# Substitutions in a nanobody against a DUF7742 domain-containing protein

A surface that mixes nonpolar and polar groups poses a double problem: a binder must cover the former without leaving the latter stripped of water and short of partners. The site considered here, on a DUF7742 domain-containing protein from Rhodobacterales, was such a surface. Its helices and loops placed alanine, methionine, leucine and proline alongside glutamine, histidine and lysine. All structures and binding outcomes described here were computed, not measured.

Target sequence: MRPVQLADLEIAARVVAAQPAPARRAMVKLLCDQADMADIYRLGCGLAHPKFGTGTLMSAAMKHPQPVKPATSEPAFLTSLALLCAHLGGITPVDM

Starting nanobody: EVQLVESGGGLVQAGGSLRLSCVASGISLSNGFLAWYRQPPGNERDWVATILGKDTYYADSVKGRFTVSRDNAKNTLYLQMNSLEPEDTATYYCWDFRQPIWGQGTLVTVSS

Folding the sequences together gives this model.
């Protein structure tokens, strides 16, 4: 995927936090894989991927249902942000 | 080409029941990461239910009334909706997180 910025993490963490807690790890892996596929697609043909975006984590996350009001709770957001950071850092979080 | 086609919507009185179907083509629903969303008229889509492997999860507003299930042989996702309320009126969509593509949806109207 393209370099991750703070805005990417915020948008992706909101999408992840909108999922049931047990499904959040699966969602993190999926978003990161989709951003990676879109980046490879863009490097190969110069176009955004029709399903997965432009190769940024934000653009992949924006293809998924956005959280509805109210915004996800602060603990759900922080937990999802932690899962994203651990995945991107190559750390396998025990019991997260 | 991946397609998800929702059906089974219609007009029903409050307290009634409906079963929605979502037939997939071009992708297997086995072991899928799948959900139902609904869009009330003039509003954004809201999460209803998720199925991940054998586990199911529900929005608080539908717990105990709605049941999500999957028939792998028919490649079909179901939503059983019981004790329907007027606030359940919406267009219902099935969703596969692996293929972030919306179908046409199926309209459910619950009259009081």
């Amino acid at each position: 995927m393209r370099p991750v910025q703070l805005a990417d993490l915020e948008i992706a963490a909101r999408v992840v936090a909108a999922q049931p807690a047990p499904a959040r790890r699966a969602m993190v892996k999926l978003l990161c894989d989709q951003a990676d596929m879109a980046d490879i697609y863009r490097l190969g043909c110069g176009l955004a991927h029709p399903k997965f975006g432009t190769g940024t984590l934000m653009s992949a996350a924006m293809k998924h249902p956005q959280p509805v009001k109210p915004a996800t709770s602060e603990p759900a957001f922080l937990t999802s942000l932690a899962l994203l950071c651990a995945h991107l850092g190559g750390i396998t979080p025990v019991d997260m | 080409e991946v397609q998800l086609v929702e059906s089974g919507g219609g007009l029903v009185q409050a307290g009634g029941s409906l079963r929605l179907s979502c037939v997939a083509s071009g992708i297997s629903l086995s072991n899928g990461f799948l959900a139902w969303y609904r869009q009330p008229p003039g509003n954004e889509r809201d999460w209803v239910a998720t199925i991940l492997g054998k586990d199911t999860y529900y929005a608080d507003s539908v717990k105990g009334r709605f049941t999500v299930s999957r028939d792998n042989a028919k490649n079909t996702l179901y939503l059983q909706m019981n004790s329907l309320e007027p606030e359940d009126t919406a267009t219902y969509y099935c969703w596969d997180f692996r293929q972030p593509i919306w179908g046409q949806g199926t309209l459910v109207t619950v009259s009081s």

Residues are numbered sequentially along each chain, not by an antibody convention. In the starting model, the binder's CDR1 and CDR2 loops met the target between Pro20 and Met27, while CDR3 reached residues including Gln19, Met27, Gln34, Lys51 and His64. Aromatic framework residues rested on target Pro20 and Pro65. Each variant was compared with the parent sequence, the best design at that point.

## Arg98 to Lys

Changing binder Arg98 to Lys appeared to help predicted binding, and the variant became the parent sequence. Both positively charged residues only grazed target Leu30, Gln34 and Phe52 from CDR3. Elsewhere, binder Phe33 gained contact with target Leu30 and binder Trp95 with target His64, while binder Ile101 left target Lys51. The benefit may therefore have come from a small resettling of the interface.

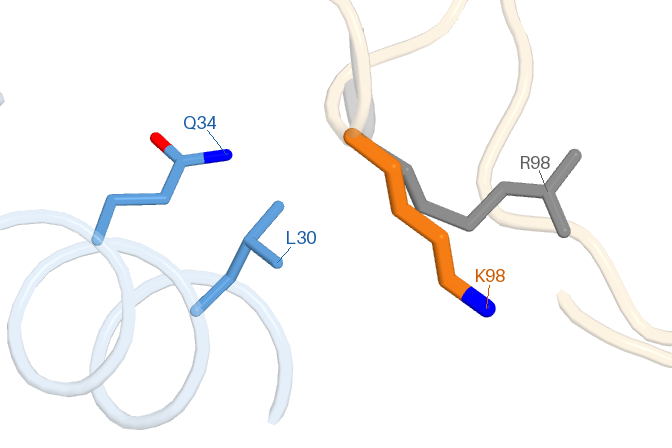
Arg98 to Lys, with the old side chain in gray, the new one in orange, and target Leu30 and Gln34 in blue. In every panel, a dashed line is a polar contact in that particular model; the text goes by what most predictions agree on, which may be fewer bonds.

## Ser30 to Tyr

The Ser30 to Tyr variant showed essentially no change in computed affinity and was not retained. Neither the small hydroxyl side chain nor the large aromatic one made lasting contact with the target from this CDR1 position.

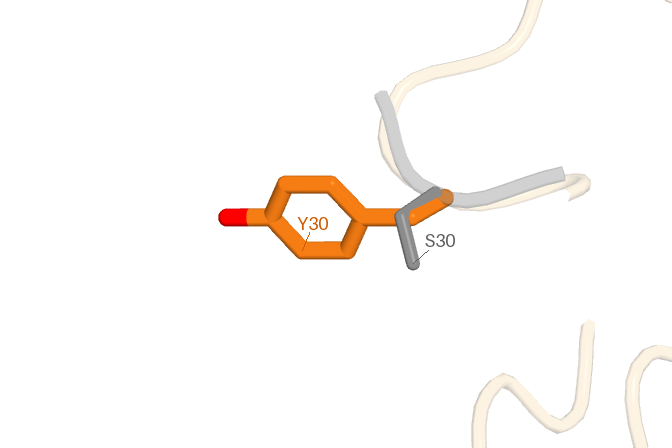
Ser30 to Tyr, with no target residue near enough to be drawn.

## Phe97 to Asn

Replacing binder Phe97 with Asn was predicted to make binding far weaker, so Phe stayed. In the parent, this CDR3 ring lay against target Gln19, Met27 and His64, and its backbone hydrogen-bonded to target Gln34. The variant could not be placed reliably on the target, leaving its contacts unknown. A short polar amide was presumably a poor replacement for the broad ring.

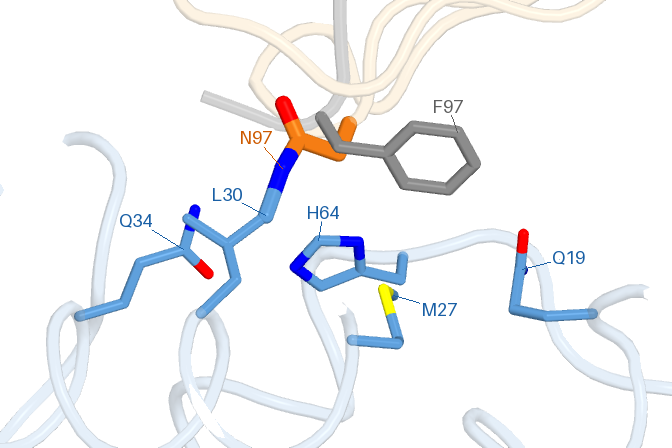
Phe97 to Asn, shown with target Gln19, Met27, Leu30, Gln34 and His64.

## Thr56 to Ile

Thr56 to Ile, in the binder's CDR2, improved modelled binding and was carried forward. Neither residue touched the target consistently, but binder Thr50 now met target Pro20, and binder Ile101 regained target Lys51. Ile keeps the branched shape of Thr without its hydroxyl and may have acted indirectly through the loop, although the contacts did not establish how.

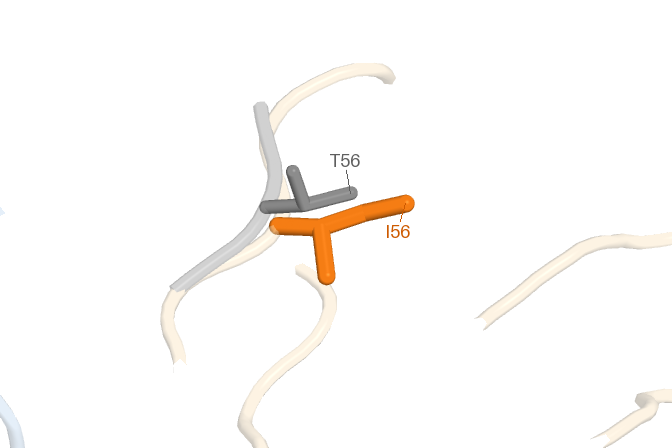
Thr56 to Ile, too far from the target for any of its residues to appear.

## Leu52 to Arg

Leu52 to Arg was classed by the prediction as strongly affinity-reducing and was discarded. This CDR2 leucine had covered target Ala23 and Ala26, whose methyl groups suit a nonpolar partner. Arg instead formed salt bridges with target Asp33 and Asp36 and lay against the latter, with the binder in a different pose. The new charge pairs apparently did not compensate for the original fit.

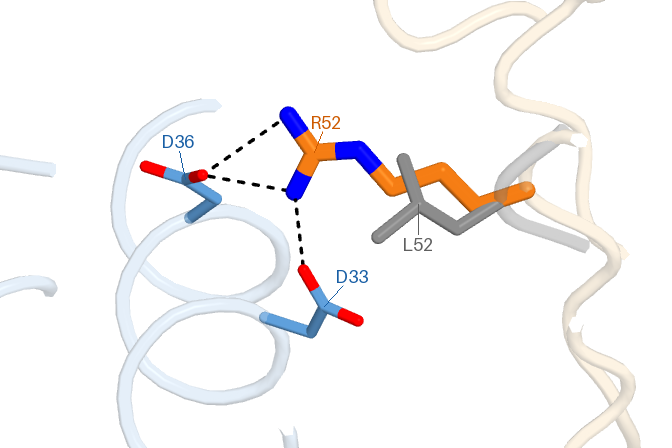
Leu52 to Arg beside target Asp33 and Asp36, with the old binder laid onto the new pose.

## Pro100 to Val

Given Pro100 to Val, the binder was expected to bind better, and this substitution joined the parent sequence. In CDR3, Pro had contacted target Lys51, Phe52, Lys63 and His64; Val kept only Phe52 and Lys63. Binder Phe33 also lost target Ala23, and binder Ile101 lost target Lys51.

However, backbone hydrogen bonds appeared from binder Lys98 to target Gln34 and from binder Gln99 to target Lys51. Removing the proline ring may have freed the loop to form them, while Val preserved a nonpolar surface.

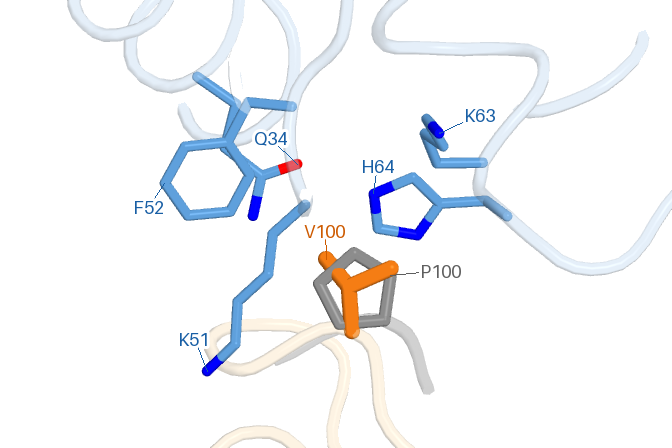
Pro100 to Val among target Gln34, Lys51, Phe52, Lys63 and His64.

## Phe33 to Asn

Phe33 to Asn appeared to hurt predicted binding severely and was rejected. The binder's CDR1 ring had spanned Ala26, Met27 and Leu30, a hydrophobic patch on a target helix, whereas Asn held no stable contact. The parent's hydrogen bonds from Tyr37 and Thr50 to target Gln19 also vanished, as did the contact of binder Leu52 with target Ala26. The ring probably helped seat its neighbours as well as covering the patch.

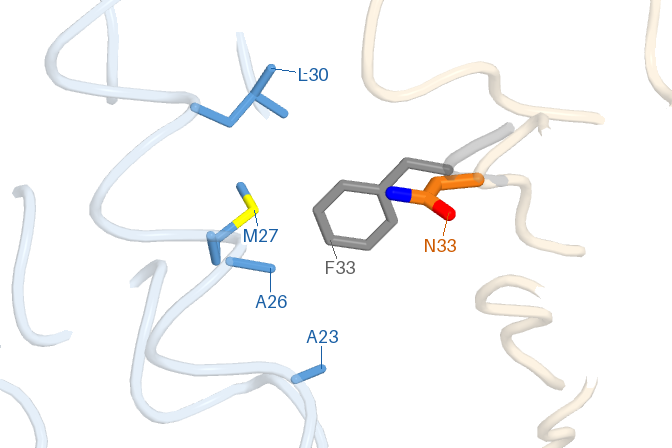
Phe33 to Asn opposite target Ala23, Ala26, Met27 and Leu30.

## Phe33 to Ile

The Phe33 to Ile variant showed a loss in computed affinity, and the parent was kept. Of the ring's target partners, Ile reached only Met27. Binder Tyr37 and Thr50 lost their hydrogen bonds to target Gln19, and Thr50 left target Pro20. The penalty was smaller than with Asn, suggesting that nonpolar character helped but that the reach of the ring also mattered.

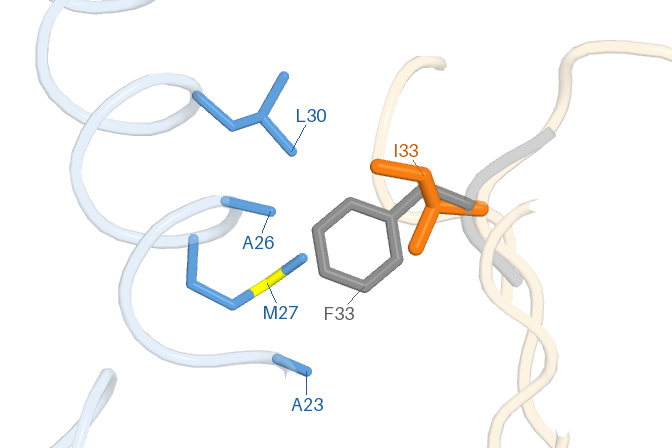
Phe33 to Ile opposite target Ala23, Ala26, Met27 and Leu30.

## Lys98 to Gly

Introducing Lys98 to Gly into the binder was predicted to leave binding about the same, so Lys remained. The hydrogen bond to target Gln34 survived because it used the backbone. Binder Phe97 gained contact with target Leu30, while binder Gln99 lost its backbone bond to target Lys51. The Lys side chain thus seemed dispensable in this parent.

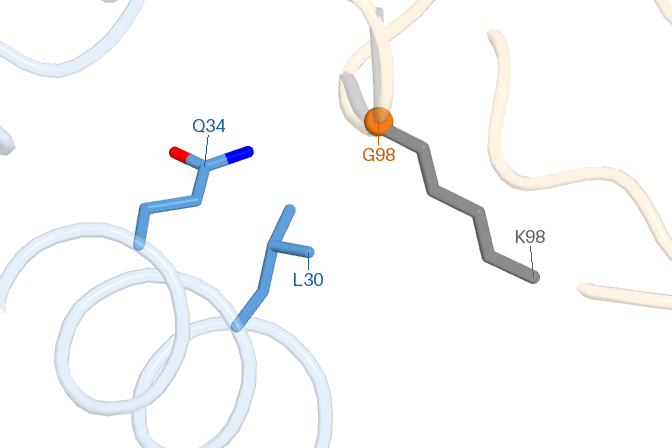
Lys98 to Gly near target Leu30 and Gln34.

## Leu52 to Trp

Leu52 to Trp weakened modelled binding and was set aside. The binder's new indole kept contact with target Ala23 and Ala26 and added Pro22, but binder Tyr37 and Thr50 no longer hydrogen-bonded to target Gln19. The extra bulk may have shifted the binder enough to break these bonds, which depend closely on distance and angle.

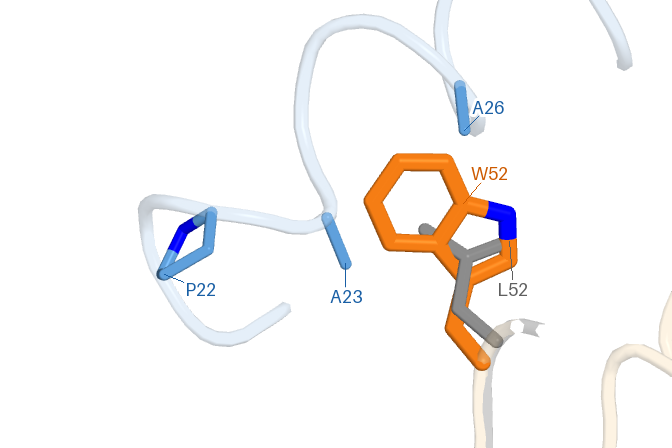
Leu52 to Trp with target Pro22, Ala23 and Ala26.

## Phe97 to Tyr

Phe97 to Tyr was predicted to be roughly affinity-neutral and was not adopted. Tyr preserved the ring contacts with target Gln19, Met27 and His64 and the backbone bond to Gln34. It also hydrogen-bonded to target Gln19, while binder Tyr37 and Thr50 ceased to do so. The glutamine seemed simply to have changed partners, with little net benefit.

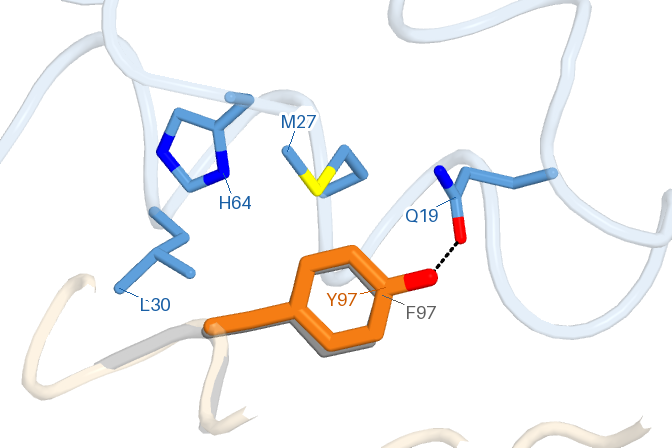
Phe97 to Tyr among target Gln19, Met27, Leu30 and His64.

## Lys98 to Arg

With Lys98 changed back to Arg, the binder was expected to bind much as before, and the parent stood. Both residues made the backbone hydrogen bond to target Gln34. The earlier advantage of Lys was no longer evident, perhaps because the intervening substitutions at binder positions 56 and 100 had altered its setting.

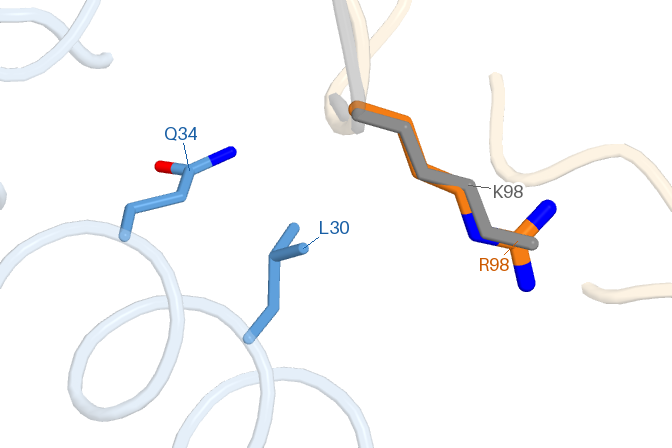
Lys98 to Arg near target Leu30 and Gln34.

## Phe97 to Ser

Phe97 to Ser appeared to harm predicted binding greatly and was dropped. Ser retained the backbone bond to target Gln34 but none of the packing against Gln19, Met27 and His64. Binder Thr50 also lost its bond to target Gln19, and binder Gln99 its backbone bond to target Lys51. Taken with Asn and Tyr, this result pointed to the aromatic ring as the important feature.

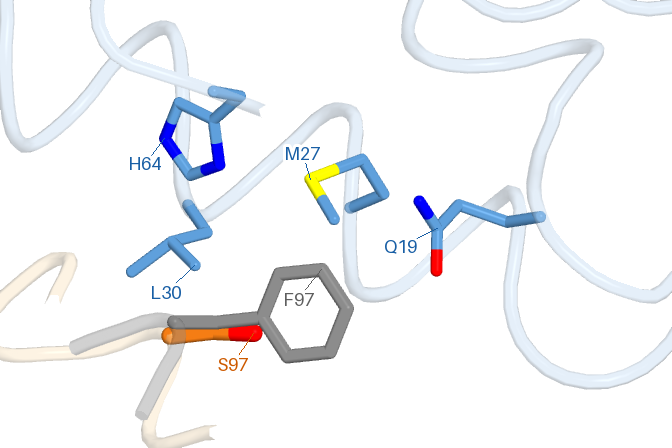
Phe97 to Ser among target Gln19, Met27, Leu30 and His64.

## Lys98 to Tyr

The Lys98 to Tyr variant gave no appreciable change in computed affinity and did not replace the parent. Tyr maintained the backbone bond to target Gln34 and laid its ring against target Leu30. That added contact apparently contributed little at such a tolerant binder position.

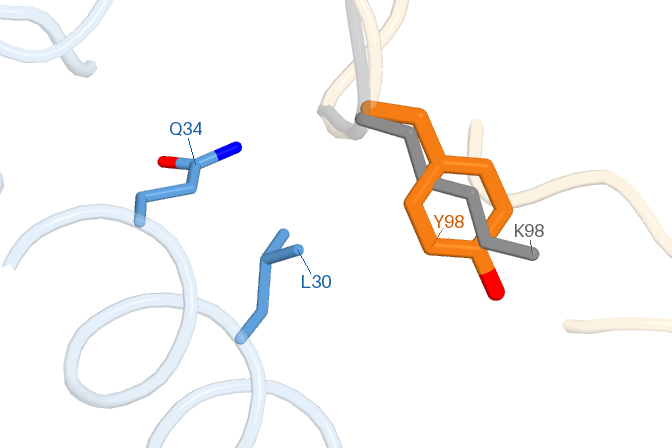
Lys98 to Tyr near target Leu30 and Gln34.

## Leu52 to Arg in the Val100 parent

Adding Leu52 to Arg to the binder that now carried Val100 was predicted to make binding weaker, so Leu was retained. Arg again gave up target Ala23 and Ala26 for salt bridges with Asp33 and Asp36. The penalty was less severe than before, but both results suggested that covering the alanines was worth more than pairing charges.

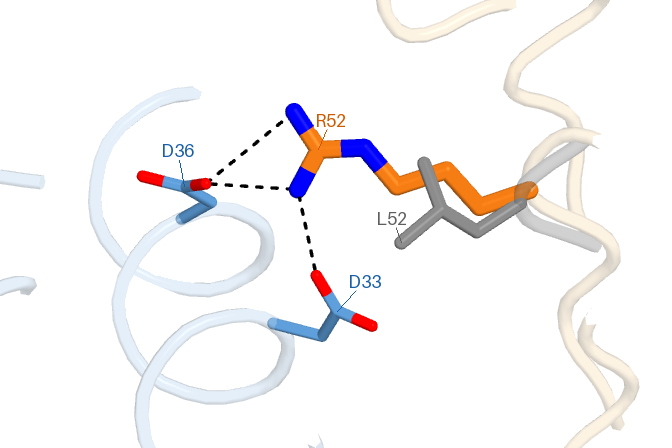
Leu52 to Arg with target Asp33 and Asp36, the old binder superimposed on the new pose.

## Gln99 to Asn

Gln99 to Asn, in the binder's CDR3, had little effect on modelled binding and was not kept. Gln had hydrogen-bonded to target Lys51 through both backbone and side chain; the shorter Asn kept only the backbone bond. The side-chain bond was probably worth little, as is common where water competes.

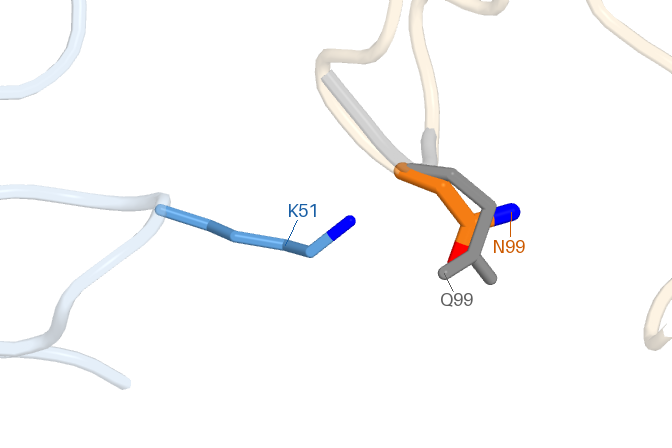
Gln99 to Asn beside target Lys51.

## Arg98 to Lys, Thr56 to Ile and Pro100 to Val together

The best design carried these three substitutions. It was predicted to bind far better than the starting nanobody, and its interface was modelled with confidence.

Final sequence: EVQLVESGGGLVQAGGSLRLSCVASGISLSNGFLAWYRQPPGNERDWVATILGKDIYYADSVKGRFTVSRDNAKNTLYLQMNSLEPEDTATYYCWDFKQVIWGQGTLVTVSS

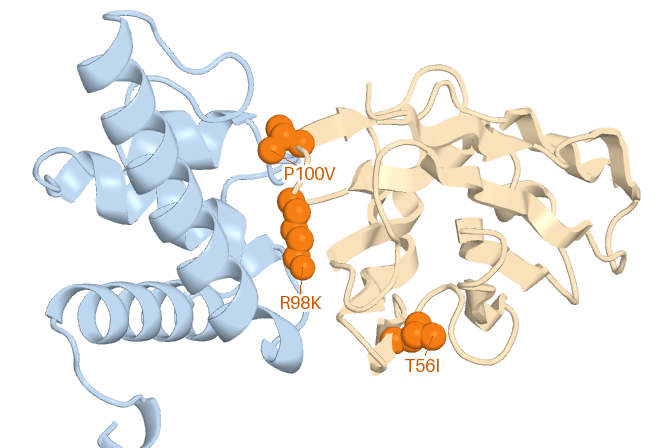
The whole final complex, with the target in pale blue, the binder in pale orange, and side chains that differ from the start as orange spheres.

The predictions favored a binder with two aromatic anchors: Phe33 across target Ala26, Met27 and Leu30, and Phe or Tyr at position 97 against target Gln19, Met27 and His64. At binder position 52 they favored the moderately sized, nonpolar Leu over target Ala23 and Ala26. Around these, binder Tyr37, Trp47, Tyr57, Trp95 and Trp102 covered target prolines, and Tyr37 and Thr50 hydrogen-bonded to target Gln19, although none of these residues was varied.

The models also preferred binder Ile56 to Thr, and Val100 to Pro, the valine accompanying CDR3 backbone bonds to target Gln34 and Lys51. With those in place, binder position 98 accepted very different side chains and position 99 a shorter amide. The changes to avoid, by these predictions, were replacing either anchor ring with a smaller side chain, especially a polar one, and putting a positive charge or a bulky ring at position 52.